Side-chain swaps in a nanobody designed against a YCII-related protein

The target was a YCII-related domain-containing protein from Actinomycetota, possibly a single domain of it.

Target sequence: MQYMILIHSEPMEGPNPGAPGFEEMMAPWMAFNQKLVDGGHMVTAAQLQGTETATTIRRASGGTDTVVDGPFAETKEHLGGIYLVEAKDLDEALALAAAVPIQAGSLEVRPVVPS

The site comprised a methionine-rich helical face, neighbouring strands and a loop rich in proline and glycine.

Starting nanobody (VHH) sequence: QVQLVESGGGLVQPGGSLRLSCAASGFSIKYFLLTWVRQAPGKGPEWIADINTNGRINRDDSTKGRFTISRDNAKNTLYLQMTSLKPEDTALYYCTAKLDVFFGYRKNYDYRGPGTQVTVSS

A model of the two together, with the target as the first chain:
Amino acid sequence: MQYMILIHSEPMEGPNPGAPGFEEMMAPWMAFNQKLVDGGHMVTAAQLQGTETATTIRRASGGTDTVVDGPFAETKEHLGGIYLVEAKDLDEALALAAAVPIQAGSLEVRPVVPS
Amino acid sequence: QVQLVESGGGLVQPGGSLRLSCAASGFSIKYFLLTWVRQAPGKGPEWIADINTNGRINRDDSTKGRFTISRDNAKNTLYLQMTSLKPEDTALYYCTAKLDVFFGYRKNYDYRGPGTQVTVSS
Repeated sequence: MQYMILIHSEPMEGPNPGAPGFEEMMAPWMAFNQKLVDGGHMVTAAQLQGTETATTIRRASGGTDTVVDGPFAETKEHLGGIYLVEAKDLDEALALAAAVPIQAGSLEVRPVVPS
Repeated sequence: QVQLVESGGGLVQPGGSLRLSCAASGFSIKYFLLTWVRQAPGKGPEWIADINTNGRINRDDSTKGRFTISRDNAKNTLYLQMTSLKPEDTALYYCTAKLDVFFGYRKNYDYRGPGTQVTVSS
């Protein structure tokens, strides 16, 4: 059964490749992604650019669209990316989500409608 | 300064072999998806193969069995072993490095080398 893990966190800056601290920043994510692959859980993943690149189309009843710069939600925790995972049940999906190496934020887990 | 530099190109006869190298400096390739691309004069870029951070390889069917991609993270180098070269393989060959999936950091890193010329002719 497929589950989507939605990662909501504050945007952060980190060191560029080759600068001090880059390895410490990347290594937990590389290890997590490898565990998903090795366990047969990885379906796909996507990382979003920062909210400064977002555009929102708001559609009112009656078909009127409003286009605004910025993300849909006005919170400090923004959608930063997703994992689409294969898990046997919600308990396993939650265990996978709990291992996501964010420092702070929210990990939302929702089952995907079967095709 | 982050940099990718290809080498190993040159003039070779049909049926010959070449080993291309792509050496990275100023950053570690360990966290990057690495790709070989070629571009012949007057044509658009043609993806050849890529190799991700866990060693998974994808490759184009047209060069499958003749071209082998590999990476050596300890030497910070990407390779393309080419065999059974044909005149149709004549192109500028370049590598790219794209930061693999990393959540929480918003900046994309997508690097490209200047390329090395491969010419296959009698």

Numbering was sequential along each chain, without an antibody scheme. All structures and binding effects were computed, not measured.

Initially, binder Tyr31 in CDR1 lay against the target's helical face. In CDR3, binder Phe102 contacted target Met25, Met26 and Trp29, while binder Phe103 sat between that tryptophan and the strands. Binder Tyr105, Arg106 and Tyr109 met the target loop. This design served as the first lead.

Trial 1. Per the model, binding after Y31N/V101H/F103D/R106K moved sharply downward, and the starting design was kept. No reliable complex was predicted. Binder Phe103 had lain among target Ile7, Trp29 and Tyr83, where burying a charged aspartate would probably be costly, although that swap was not tested alone.

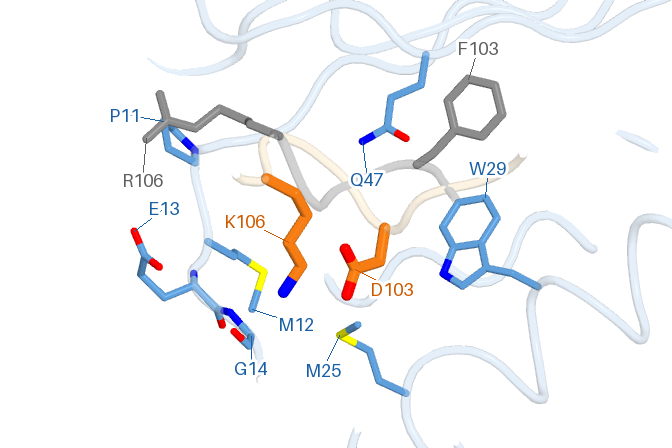
F103D/R106K near target Pro11, Trp29 and Gln47, with old side chains gray, new ones orange and target residues blue. Here and below, any dashes link polar atoms that lie close in one sampled model; the text counts only contacts that most of the models share.

Trial 2. For Y31H/F32Y/R106K/Y111L, binding was expected to fall steeply, and the swaps were dropped. The binder could not be placed with confidence. Its Tyr31 had hydrogen-bonded to target Glu23 and covered Phe22, Met26 and Met30, which a smaller, more polar histidine might do less well. R106K, shared with trial 1, could also have contributed.

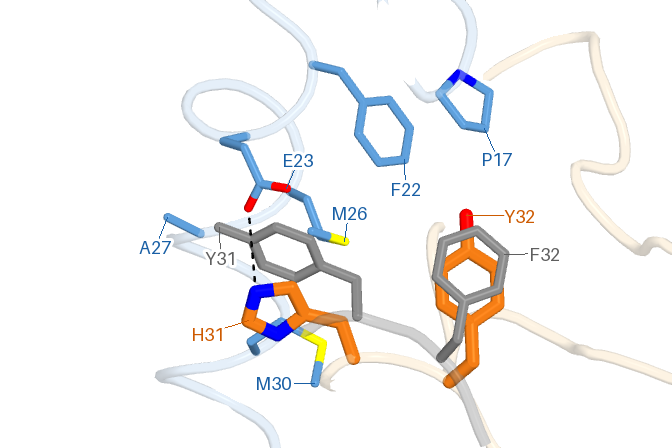
Y31H/F32Y near target Pro17, Phe22, Glu23 and Met26.

Trial 3. The N108P variant was compared with the current lead, and its predicted binding was judged about equivalent. Proline rested against target Gln49, which the asparagine had only grazed. Binder Val101 gained helix contacts while binder Phe103 lost some strand contacts, possibly an even trade. The swap was not retained.

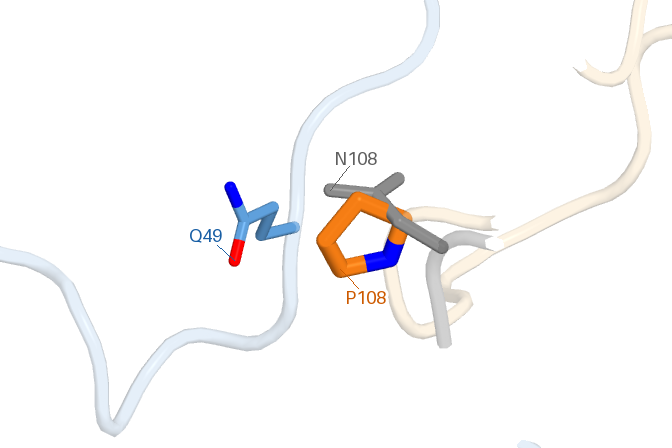
N108P beside target Gln49.

Trial 4. Once Y105A was introduced, the binder was predicted to bind much as before, and the lead stood. Binder Tyr105 had contacted target Glu13 and Met25 and hydrogen-bonded to Gly14, Asn16 and Gln47, whereas alanine only brushed the surface around Gln47. Despite its contacts, the ring appeared dispensable here.

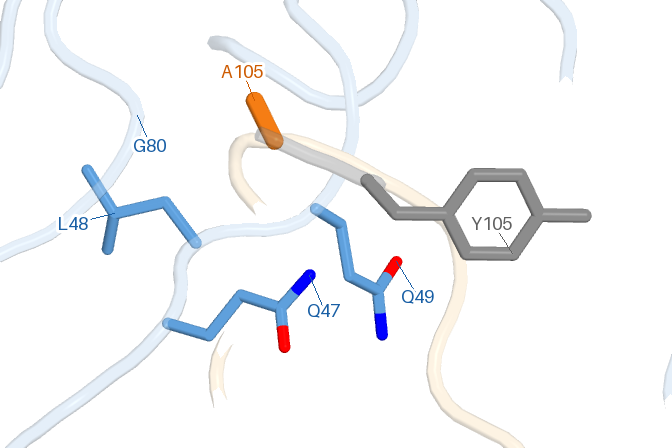
Y105A near target Gln47, Leu48 and Gln49, with the old binder laid onto the new pose.

Trial 5. The binder was modified through N54M/F102Q/F103I/Y109W, and its predicted affinity rose, making this the current lead. In CDR2, Met54 settled against target Gln34, which asparagine had scarcely reached. Binder Gln102 and Ile103 preserved most of the phenylalanines' contacts, while the larger Trp109 extended to target Met25. Binder Phe32 and Leu99 also gained target Phe22. This trial alone could not apportion the credit.

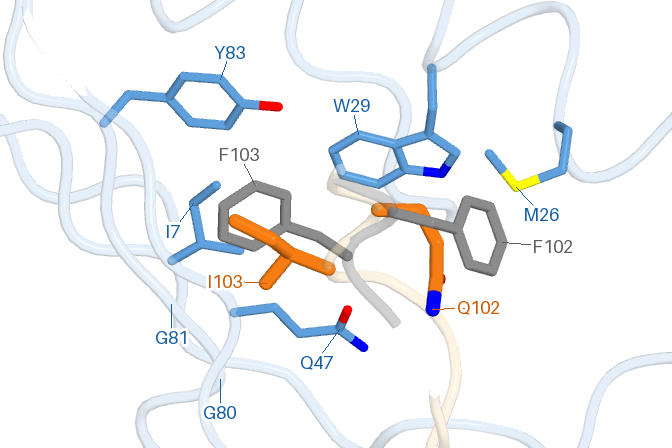
F103I/F102Q among target Ile7, Met26, Trp29 and Tyr83.

Trial 6. The modelled effect of W109Y on binding was a reduction, so tryptophan stayed. Tyrosine kept the hydrogen bond to target Asn16 and the contact with Pro17 but missed Met25, and binder Phe32 and Leu99 lost target Phe22. This single reversion suggested that the broader indole ring had contributed to the preceding gain.

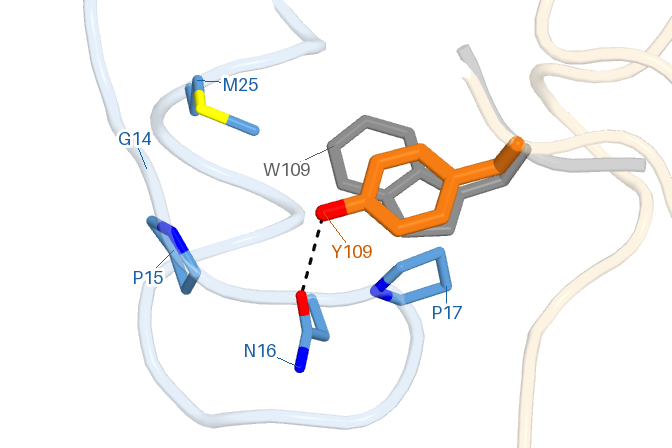
W109Y beside target Asn16, Pro17 and Met25.

Trial 7. Per the model, binding after L99F/I103F/Y105F/W109Y moved far below that of the current lead, which was kept. No dependable pose emerged. The set included the unfavourable reversion at binder position 109, and phenylalanine may have crowded the space that binder Leu99 had occupied against target Phe22 and Met26.

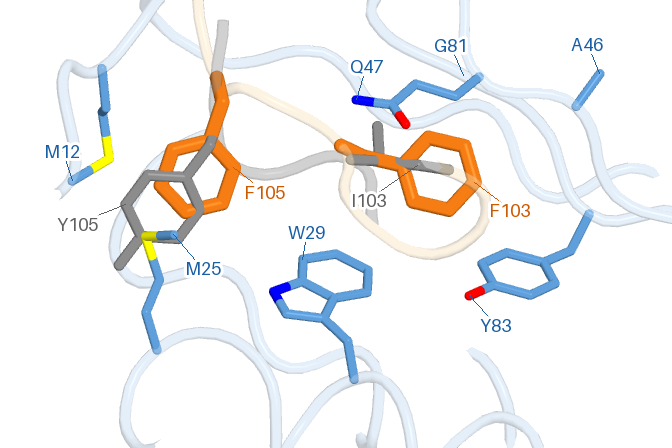
I103F/Y105F near target Met12, Trp29, Gln47 and Tyr83.

Trial 8. For R106G, the model expected binding to rise, and the variant became the current lead. Binder Arg106 had formed a salt bridge with target Glu13 and hydrogen bonds with Pro11 and Met12. Glycine instead bonded through its backbone to target Gln47, and binder Val101 gained target Met26, Trp29 and Met30. Added flexibility may have let CDR3 settle in a way that outweighed the lost charge pair.

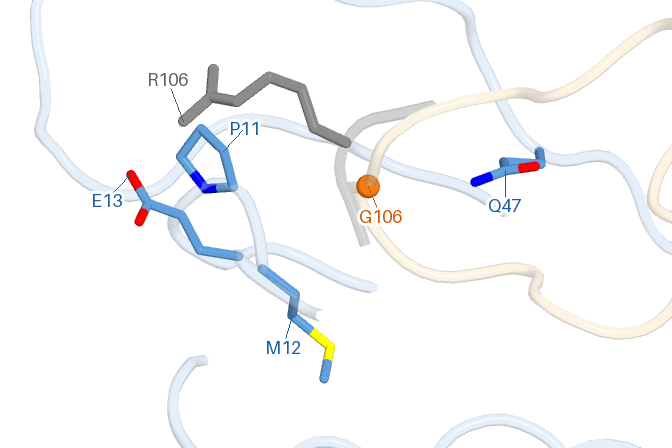
R106G near target Pro11, Met12, Glu13 and Gln47.

Trial 9. The Y31F/Q102F/I103H/Y105A variant was judged better in predicted binding and became the current lead. Binder Phe31 gave up the hydrogen bond to target Glu23 but added Ala27, and binder Phe102 added target Met12 and Gln47. Unlike isoleucine, binder His103 hydrogen-bonded to target Tyr83 and, backbone to backbone, to Gly81. Binder Ala105 exchanged the tyrosine's contacts for a main-chain bond with target Met12. Nonpolar packing combined with polar anchoring plausibly helped, but no swap was isolated.

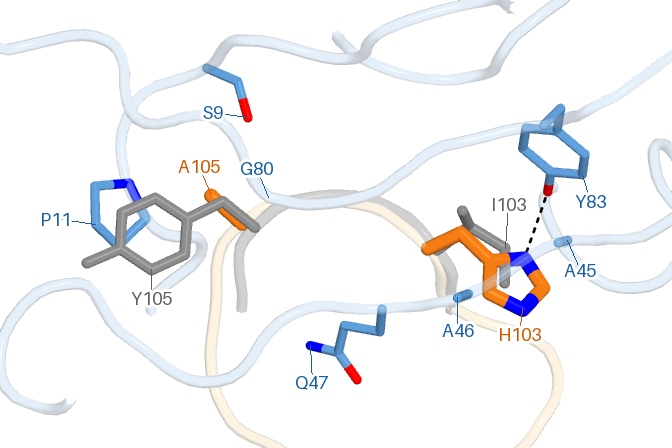
I103H/Y105A near target Pro11, Ala45, Gln47 and Tyr83.

Trial 10. With G26D/G104P/G106L/W109F in place, the binder was predicted to bind far more loosely, and the lead was unchanged. Binder Pro104, lacking an amide hydrogen, lost glycine's backbone bond to target Gln47 and lay against Ile7 and Trp29. Binder Leu106 added packing, Asp26 stayed peripheral, and Phe109 lost target Phe22. A stiffer CDR3 may have fitted less well.

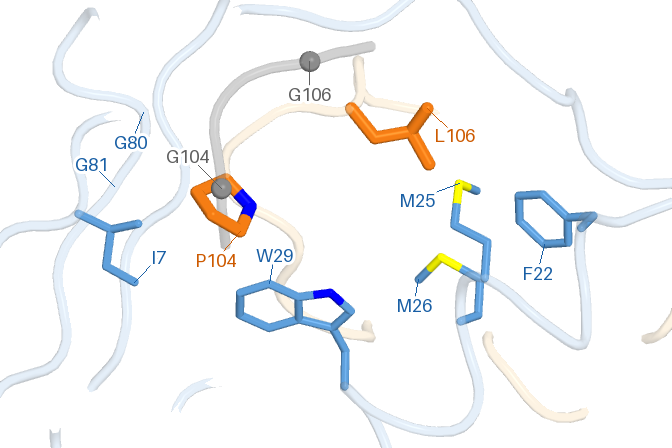
G104P/G106L near target Ile7, Met25, Trp29 and Gly80.

Trial 11. Through G26K/M54L/F102L/H103L, computed affinity fell greatly, and the set was discarded. The CDR3 pair roughly traded places: binder Leu102 moved to the strands, while Leu103 met target Met26 and Trp29 without histidine's bonds to Gly81 and Tyr83. That rearrangement offered a likely explanation, though binder Leu54 also lost target Asn33.

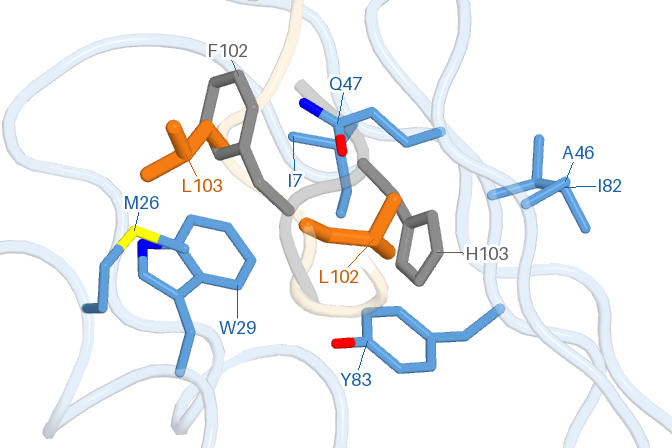
H103L/F102L near target Met26, Trp29 and Tyr83, with the old binder laid onto the new pose.

Trial 12. The predicted effect of M54L/V101T/A105V/K107N on binding was a large reduction, leaving the lead in place. Binder Thr101 hydrogen-bonded to target Asn33 but lost valine's packing against Met26, Trp29 and Met30, suggesting that a hydroxyl suited this nonpolar patch poorly. Binder Val105 and Asn107 found new partners, while His103 lost target Ala45 and Ala46.

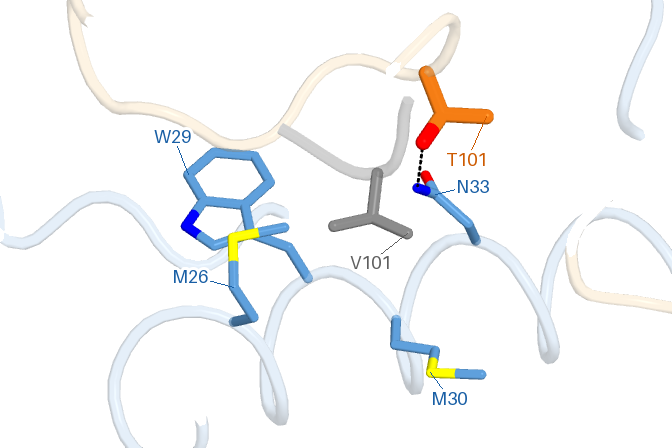
V101T beside target Met26, Trp29, Met30 and Asn33.

Trial 13. Per the model, binding after N52S/M54F/H103Y/N108P moved steeply downward, and nothing was carried forward. Binder Tyr103, perhaps too large for histidine's position, shifted toward the helix and lost the bonds to target Gly81 and Tyr83. Binder Phe54 lost target Gln34 and Val37, while binder position 52 made no consistent contact either way.

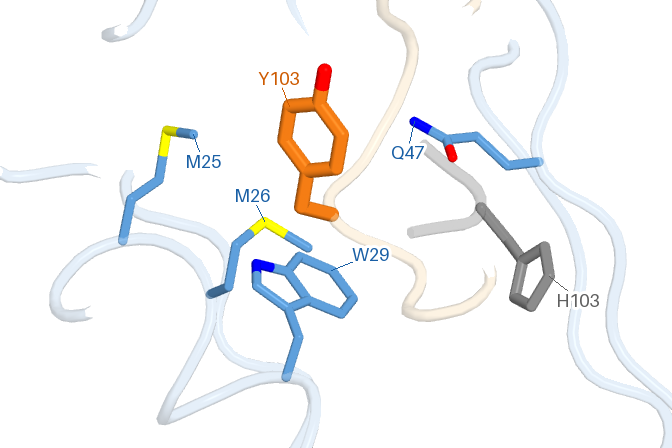
H103Y near target Met25, Met26 and Trp29, with the old binder laid onto the new pose.

Trial 14. For H103P, binding was expected to fall sharply, and histidine was retained. Proline touched only target Trp29, forfeiting the strand packing and the bonds to Gly81 and Tyr83. It can donate a hydrogen bond from neither backbone nor side chain, so this lone swap pointed to an anchoring role for histidine, although backbone distortion could also have mattered.

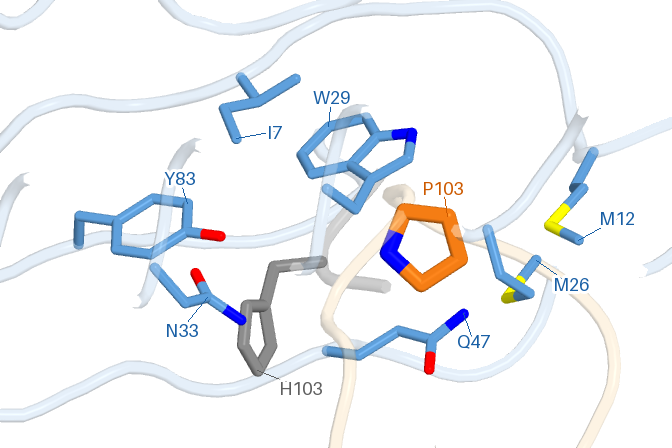
H103P near target Trp29, Gln47 and Tyr83.

Trial 15. The F31Y/V101F/A105N/W109F variant was judged far worse than the current lead in modelled binding and was set aside. Binder Tyr31 regained the bond to target Glu23, and binder Phe101 still covered the helix. However, binder Asn105 and Phe102 lost target Met12, and binder Phe109 lost target Phe22. Extra bulk may have pushed Phe102 toward the strands.

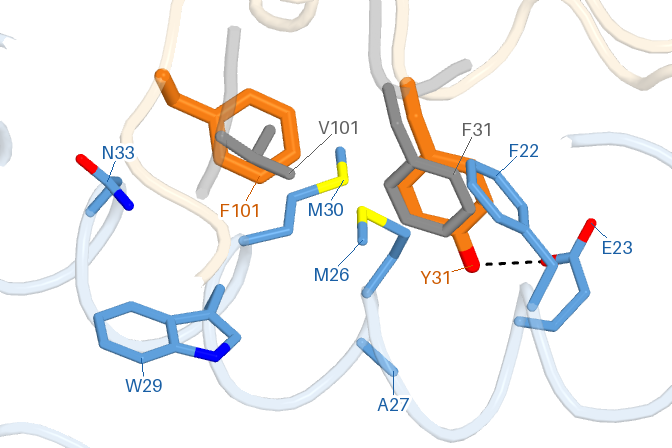
F31Y/V101F near target Glu23, Met26, Trp29 and Met30.

Trial 16. Once V101M/H103L/G106H/N108T was introduced, the binder was predicted to bind much more weakly, and the lead stood. Binder Leu103 packed widely on the strands but lacked histidine's hydrogen bonds. Binder Met101 left target Met26, Trp29 and Met30, and binder His106 exchanged its bond to target Gln47 for one to Ser9. The new contacts apparently did not compensate.

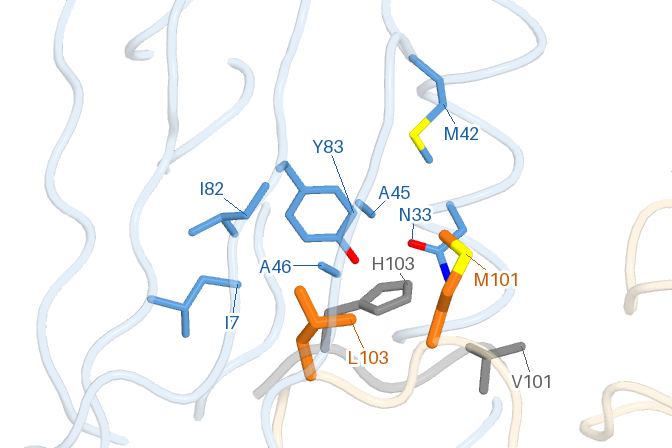
H103L/V101M near target Ile7, Asn33, Ala45 and Tyr83.

The best design overall came from trial 9 and was predicted, with a confident interface, to bind far better than the start. It carried Y31F/N54M/F103H/Y105A/R106G/Y109W, position 102 having returned to phenylalanine.

Final sequence: QVQLVESGGGLVQPGGSLRLSCAASGFSIKFFLLTWVRQAPGKGPEWIADINTMGRINRDDSTKGRFTISRDNAKNTLYLQMTSLKPEDTALYYCTAKLDVFHGAGKNWDYRGPGTQVTVSS

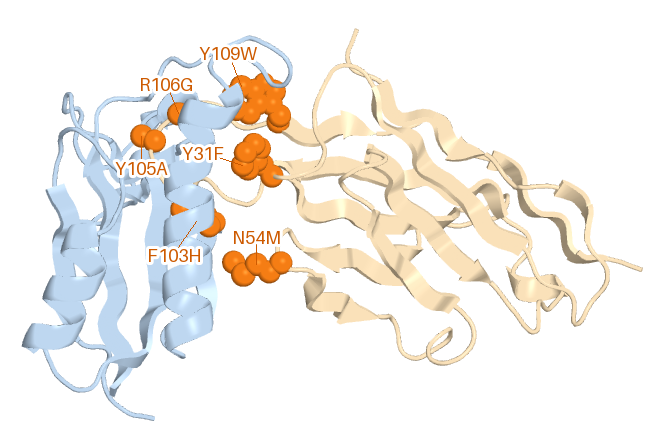
The final complex, with the target pale blue, the binder pale orange and side chains differing from the start as orange spheres.

The predictions favoured nonpolar binder side chains against the target helix around Met26, Trp29 and Met30: Phe31, Leu99, a compact Val101 and Phe102, with binder Met54 further along. At the strands they favoured binder His103, hydrogen-bonded to target Gly81 and Tyr83, although phenylalanine and isoleucine had served in earlier leads. Small residues at binder positions 104 to 106 appeared to let the backbone bond to target Gln47 and Met12, and the broad binder Trp109 suited the target loop at Asn16 and Pro17.

Single swaps supported only Gly106 over arginine, Trp109 over tyrosine and His103 over proline. With the weaker evidence of grouped swaps, the predictions also disfavoured aspartate at binder position 103, replacing its histidine with leucine or tyrosine, polar or bulky residues at 101, proline at 104 and phenylalanine at 109.